# A minibinder against a Bacteroidota SCP domain

The starting design was a 92-residue minibinder that rested two helices and a short C-terminal strand against its target, an SCP domain-containing protein from Bacteroidota. All structures and binding effects described here were computed, and none has been tested experimentally.

Target sequence: MLFLLFTASCSAEEPGDELMFSRSKLLREVNSARNKGRFCGTKWYKAVNPVKWNQQLELAARDHSKDMFDNQFFSHTGSDGKNVDDRIYTQHYFWSACGENVAYGALYEDEVMKEWLKSPGHCVNIMNPAYTEMGAWLTGMYWTQVFAKPQ

Starting binder: DDNENDFSDEALVKLLMSIVKDDPASDEEKEEVKETLKAILKKMTPSQKKDAKRLIRYLKNNADPSKPKIKLARKILHSLKHLPLGKVKVEQ

Predicted starting complex, target first:
């Protein structure tokens, strides 16, 4: 999706979208969590298959993290009233299952993963056997983590 | 042209103020941004100042040029106020 960008402010056409996080580190932490049994709250979840990183899910996560930062709110519902399923569809990812975790206030992958795994509902999303792919984004301390299974 | 290894309050103030250098906001508004950052930095550890610099630099480099830079600086300050608190919120 390379197209018209900030041509007046940058000397290069290639977008230099630097990440504030490591895709590989976050993916490794998710799959380390999925690779062994654990409690989510009081319910036991057995080990599940790893997920793969997906660029369309990443872009859906990017849209939401930027929305939360730009408009200074914290919610699964975007400023346009849309939710994760709409955002994934907008990226031309046709899901049969999807889920989302959001967080605010962490700058590092291990910090945000620790808090998500401590929260039963977020832990359930991470441990969900239906999901095969994920993406995530961090903007201004707003994390969005998206899981899905394609149709 | 900032020094990657300079995490002094002066360096962080200079970095944030570079965001609003050419913004049409009043001198009073820009001074408020500067003084707010100084107050926040007094509450930070050296490690938190490194994190603050990384956050400011990232948001500066990825700013939407069509949006007012003074608003970006204020959003950055809002995030930085949270950093010394060390709290992470999650949303079900």

Binder helix 3 lay across target M20, L107, Y108 and G140, while helix 4 covered target F69 and M141. A loop led into the strand, which paired backbone to backbone with target V102 and Y104. Each variant was made from, and compared with, the best design so far, called the parent.

## Helix 3 and the terminal strand

With D51A, N62Q and V90A, predicted affinity was far lower. No reliable pose emerged, leaving only the parent's contacts as clues. Binder D51 had hydrogen-bonded to target Y108, and binder V90 had nestled against target E115, W116 and H122, whereas N62 only grazed the target. Either alanine could have removed an anchor.

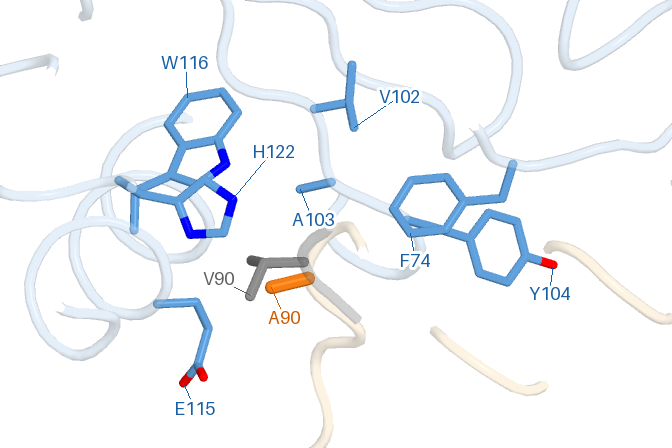
Binder V90A near target E115, W116 and H122, with the old side chain gray, the new one orange and target residues blue. Dashes in these pictures mark polar contacts in a single prediction; the discussion ignores those that don't recur across predictions.

The variant carrying R54Q, P65I and E91D underperformed in silico. Binder R54 had hydrogen-bonded to the backbone of target M20 and L107, but the shorter glutamine merely brushed target Y108. Aspartate at 91 kept the strand pairing but lost a backbone hydrogen bond to target H76. Position 65 made no lasting contact either way.

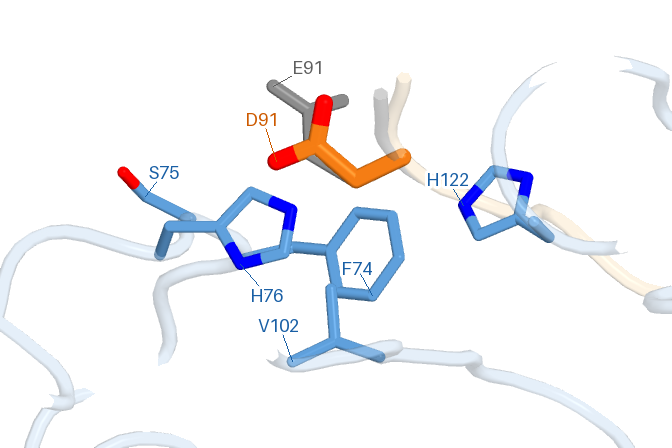
Binder E91D beside target F74, H76, V102 and H122.

V88I with E91K gave stronger predicted binding and became the parent. The larger isoleucine reached target E111 as well as A106 and E115. Lysine at 91 lay against target F74 and S75 but gave up pairing with target V102. Elsewhere, binder K67 gained a salt bridge to target D70. Neither substitution can be credited alone.

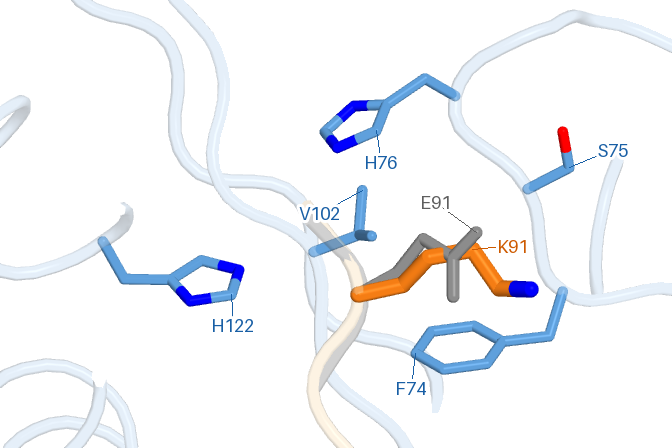
Binder E91K among target F74, S75, H76 and H122.

## Helix 4 and the surrounding contacts

K67Y and I88T were computed to be strongly unfavorable. The binder could not be placed with confidence. Tyrosine lacked the charge for the salt bridge to target D70, and threonine put a hydroxyl where isoleucine had offered a nonpolar surface to target A106, E111 and E115. Either might have been responsible.

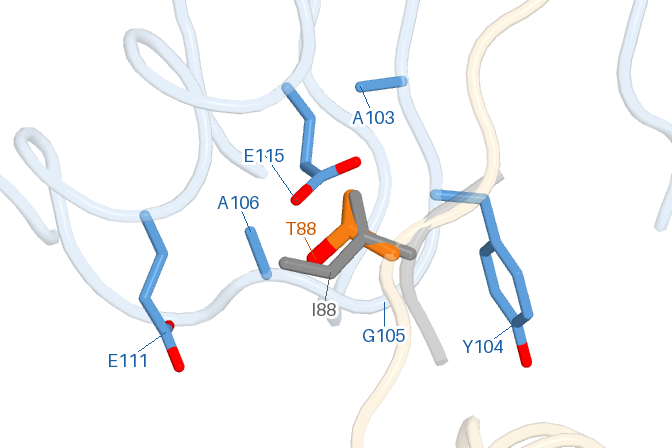
Binder I88T near target A106, E111 and E115.

Combining K75R with L83F made predicted binding much weaker, with no dependable pose. Binder K75 had lain along target F69, D70 and Q72, hydrogen-bonding to the backbone of D70, while binder L83 had only skimmed target L107 and M141. Arginine preserves lysine's charge, so shape at either position may have been the problem.

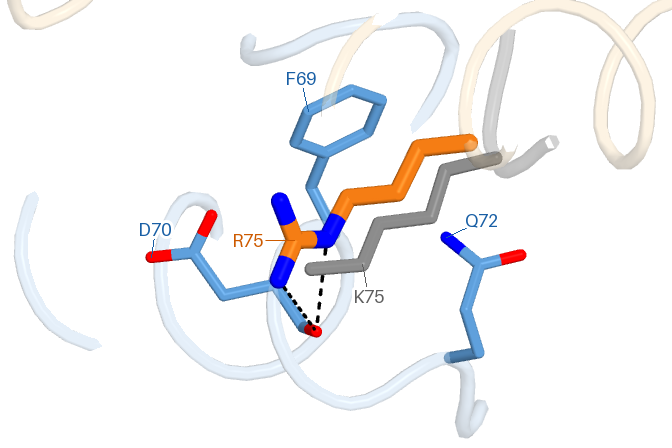
Binder K75R beside target F69, D70 and Q72.

N62E and S79W were expected to hurt badly, and the binding mode was uncertain. Binder S79 had touched target M141 and hydrogen-bonded to the backbone of target G140, a spot perhaps too tight for tryptophan. Glutamate at 62 may also have been repelled by target D17 and E18.

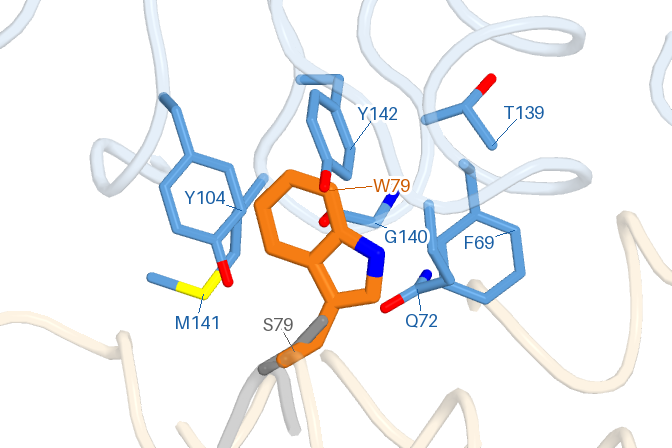
Binder S79W laid onto the parent's pose, near target F69, Y104, G140 and M141.

Predicted affinity with S79I and I88V was far lower, again without a trustworthy pose. Valine at 88 had been compatible with docking in the starting design, so suspicion falls more on position 79. There, a branched hydrocarbon replaced the hydroxyl that had bonded to target G140.

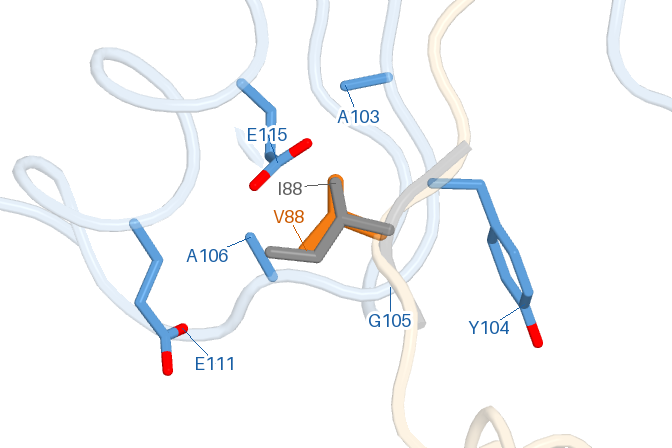
Binder I88V near target A106, E111 and E115.

K75Y paired with K87R underperformed by a wide margin in silico. No clear pose was found. Binder K87 had made only glancing contact with target Y104 and G105, so the likelier cost was exchanging flexible, charged K75 for a rigid ring beside target F69 and D70.

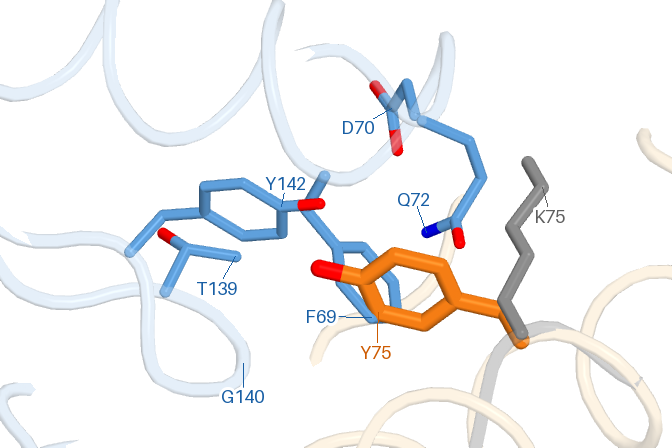
Binder K75Y laid onto the parent's pose, beside target F69, D70 and Q72.

## Across the helices and the strand

Together, D51S, R54L and K91I were computed to be highly unfavorable, and the docking was unresolved. In the parent, binder D51 had hydrogen-bonded to target Y108, and binder R54 to the backbone of target M20. Serine may not reach as far, and leucine's side chain cannot hydrogen-bond. Isoleucine also changed the surface facing target F74 and S75.

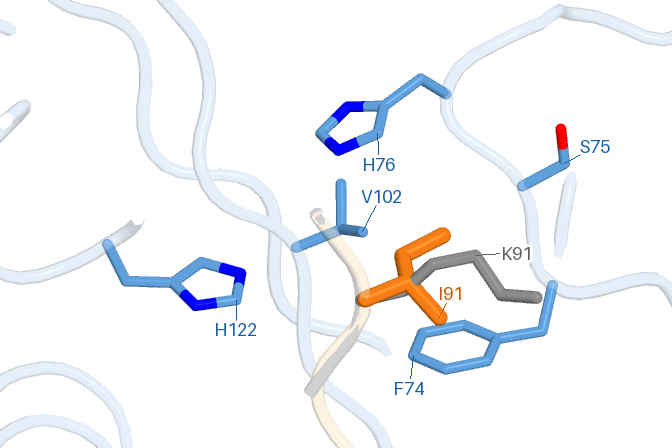
Binder K91I among target F74, S75, H76 and H122.

P46L, S79D and K91E produced higher predicted affinity, and all were carried forward. Aspartate at 79 traded serine's bond to target G140 for hydrogen bonds to target Y104 and the backbone of M141. A compact carboxylate is well suited to such donors. Binder H78 also gained a bond to target Y104, and the restored E91 again touched target H76 and V102. Position 46 had no steady contact, though the individual contributions were not separated.

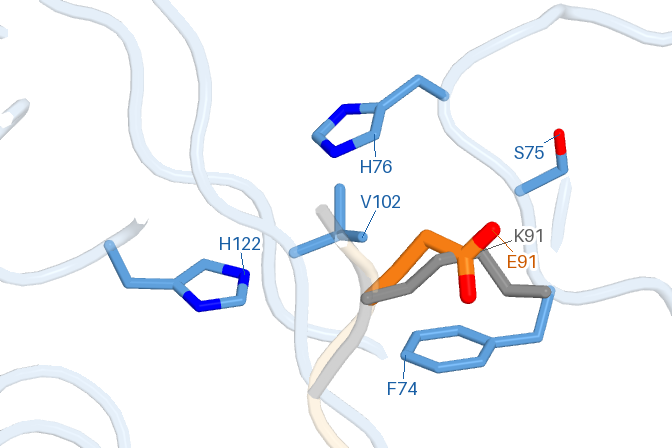
Binder K91E beside target F74, H76, V102 and H122.

For L55R, N61D and V90L, predicted binding was weaker. Binder L55 had rested on target M20 and G140. Arginine found hydrogen bonds to the backbone of target L107 and G140, but its neighbor R54 lost the bond to target M20. Leucine at 90 added contact with target A103, while position 61 stayed uninvolved. The gains may not have repaid the cost of partly burying a charge.

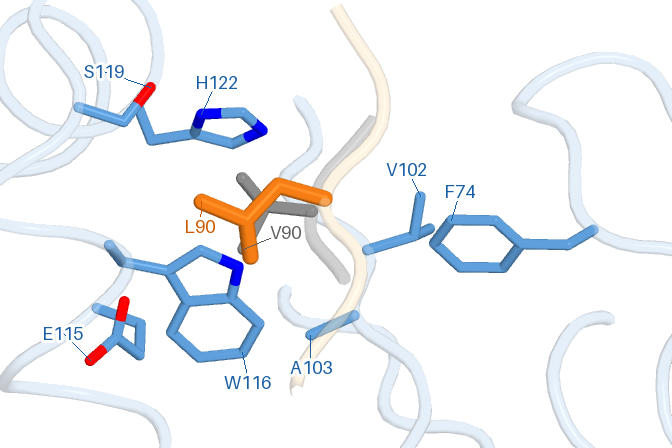
Binder V90L near target A103, E115, W116 and H122.

## The faces of helices 3 and 4

L55Q with L59I was expected to hurt substantially. Position 55 exchanged target M20 for L107, and position 59 kept target F69 but lost G140. Binder K67's salt bridge and binder D79's bond to target M141 also disappeared, suggesting that the leucines helped seat more than their own helix.

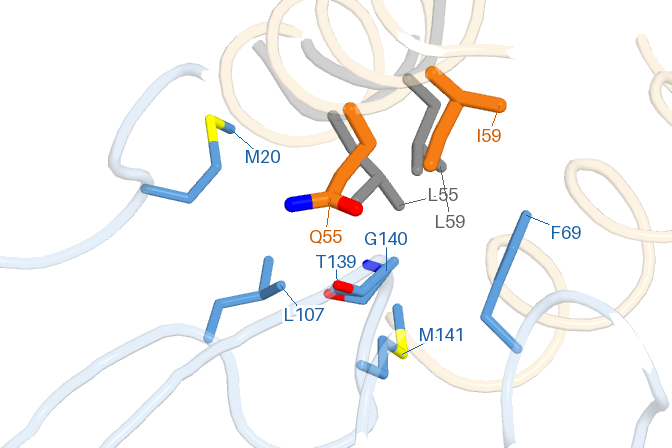
Binder L55Q and L59I among target M20, F69, L107 and G140.

Y58H and L83K led to lower predicted affinity. Histidine preserved tyrosine's contacts with target E18 and M20, including the hydrogen bond. Lysine stayed against target M141 and added a salt bridge to target E111, while binder H78 gained a bond to target Q72. These contacts do not explain the decline.

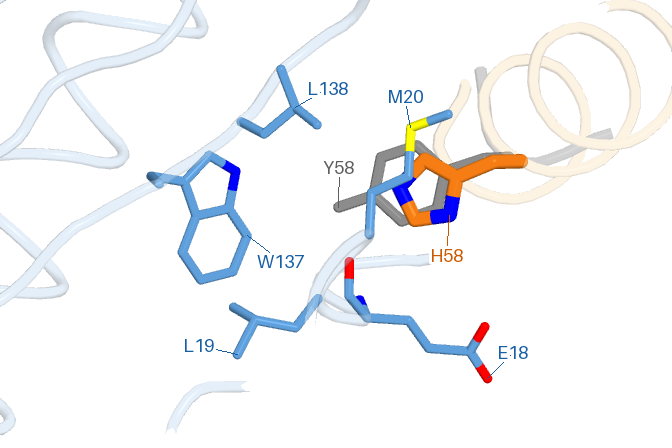
Binder Y58H beside target E18, L19 and M20.

A variant with K75R and I76K greatly underperformed in silico, yielding no credible pose. Arginine again replaced the lysine fitted against target F69, D70 and Q72. Binder I76 had no regular target contact, but a charge there might have disturbed the binder's own packing.

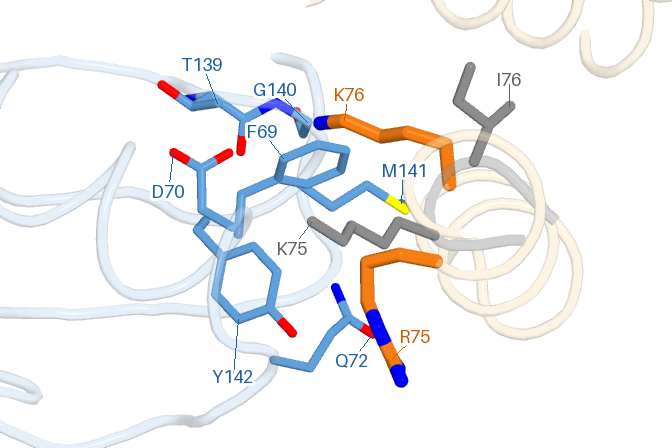
Binder K75R and I76K laid onto the parent's pose, near target F69, D70 and Q72.

Y58V and H82Q were computed to be favorable, making this variant the parent. Valine stayed against target E18 and M20 without tyrosine's hydrogen bond, and glutamine touched target M141 as well as Y104. Binder N62 settled against target D17 and E18, and binder D79 against target F69, although binder K89 lost packing with target Y104. Removing the rings may have let the helices sit closer.

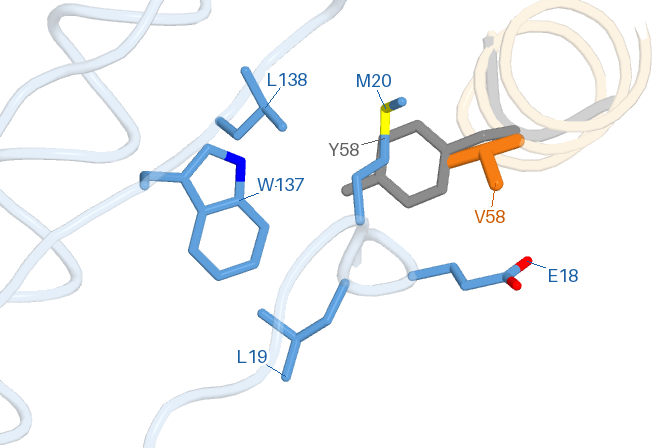
Binder Y58V beside target E18, L19 and M20.

With L55R and L59Y, predicted binding was much weaker. Tyrosine retained the contacts with target F69 and G140, while arginine left target G140 and bonded to the backbone of L107. As in the earlier L55R variant, binder R54 lost its bond to target M20, hinting that arginine at 55 disrupts its neighbor. Binder I88 also lost contact with target E111.

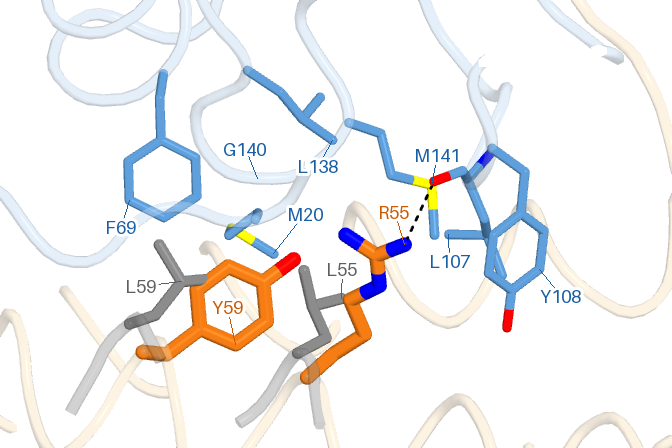
Binder L55R and L59Y among target M20, F69, L107 and G140.

## The strand and the target's Y104

K89R and E91H left predicted affinity essentially unchanged, and the parent was retained. Arginine kept lysine's contact with target F74 and its backbone pairing with target Y104. Histidine lost the pairing with target V102 but still touched it, and kept backbone hydrogen bonds to target H76 and H122. Reliance on the binder's backbone may explain this tolerance.

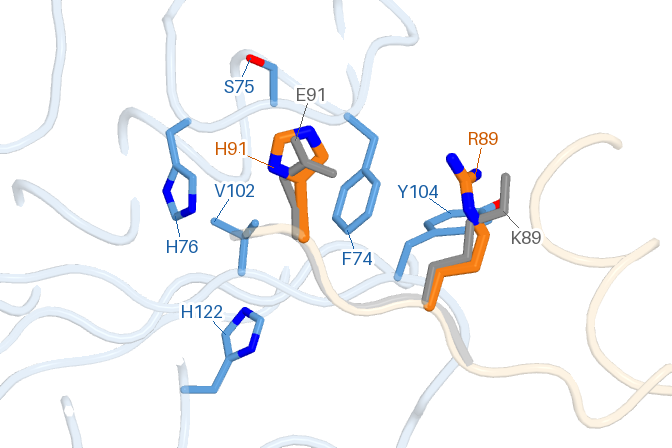
Binder E91H and K89R near target F74, H76, V102 and Y104.

The combination of L59V, D79N and E91S was expected to hurt considerably. The shorter valine no longer reached target G140. Asparagine kept the bond to target M141, but binder positions 78 and 79 both lost their hydrogen bonds to target Y104. Serine bonded to target H76 and H122 while giving up packing against target F74 and V102. Any of these losses could have contributed.

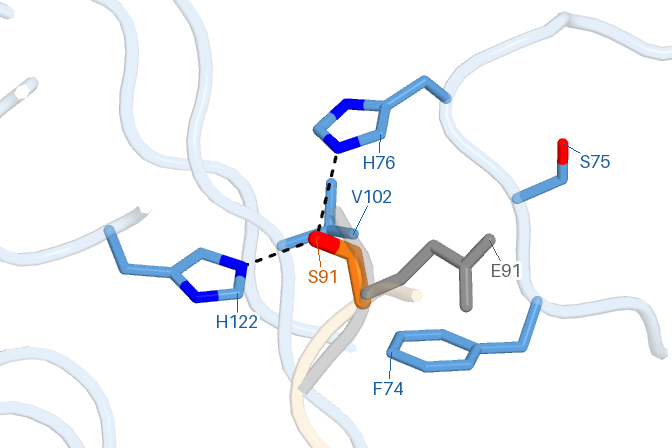
Binder E91S beside target F74, H76, V102 and H122.

## The whole interface

The best design was the parent established by Y58V and H82Q. It differed from the start by P46L, Y58V, S79D, H82Q and V88I, and its predicted affinity was far higher, with a confidently modeled interface.

Final binder: DDNENDFSDEALVKLLMSIVKDDPASDEEKEEVKETLKAILKKMTLSQKKDAKRLIRVLKNNADPSKPKIKLARKILHDLKQLPLGKIKVEQ

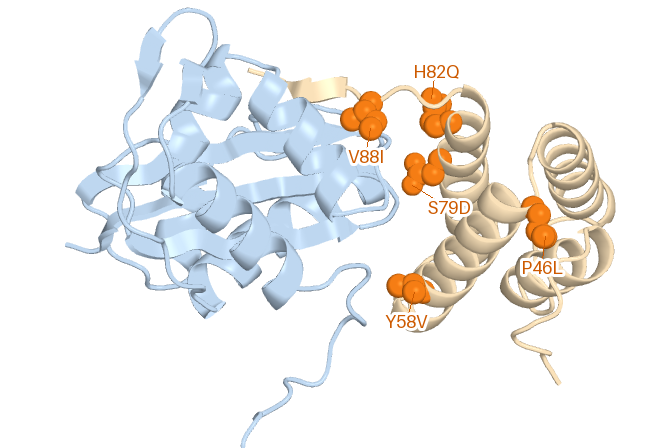
The final complex, with the target pale blue, the binder pale orange and side chains that differ from the start as orange spheres.

On binder helix 3, the predictions favored leucines at 55 and 59 over target M20, F69 and G140, with hydrogen bonds from binder D51 and R54 alongside. Valine sufficed at 58. On helix 4, they favored lysine at 75 beside target D70, a compact acceptor such as aspartate at 79 between target Y104 and M141, and glutamine at 82. In the tail, they favored nonpolar I88 and V90, plus backbone pairing with target V102 and Y104, with some freedom of side chain at 89 and 91.

Because substitutions came in groups, the warnings remain inferences. The predictions disfavored variants with polar or charged residues at 55, replacements for leucine at 59 or lysine at 75, and bulky hydrophobic residues at 79. Extra hydrogen bonds or salt bridges were not enough to ensure stronger predicted binding.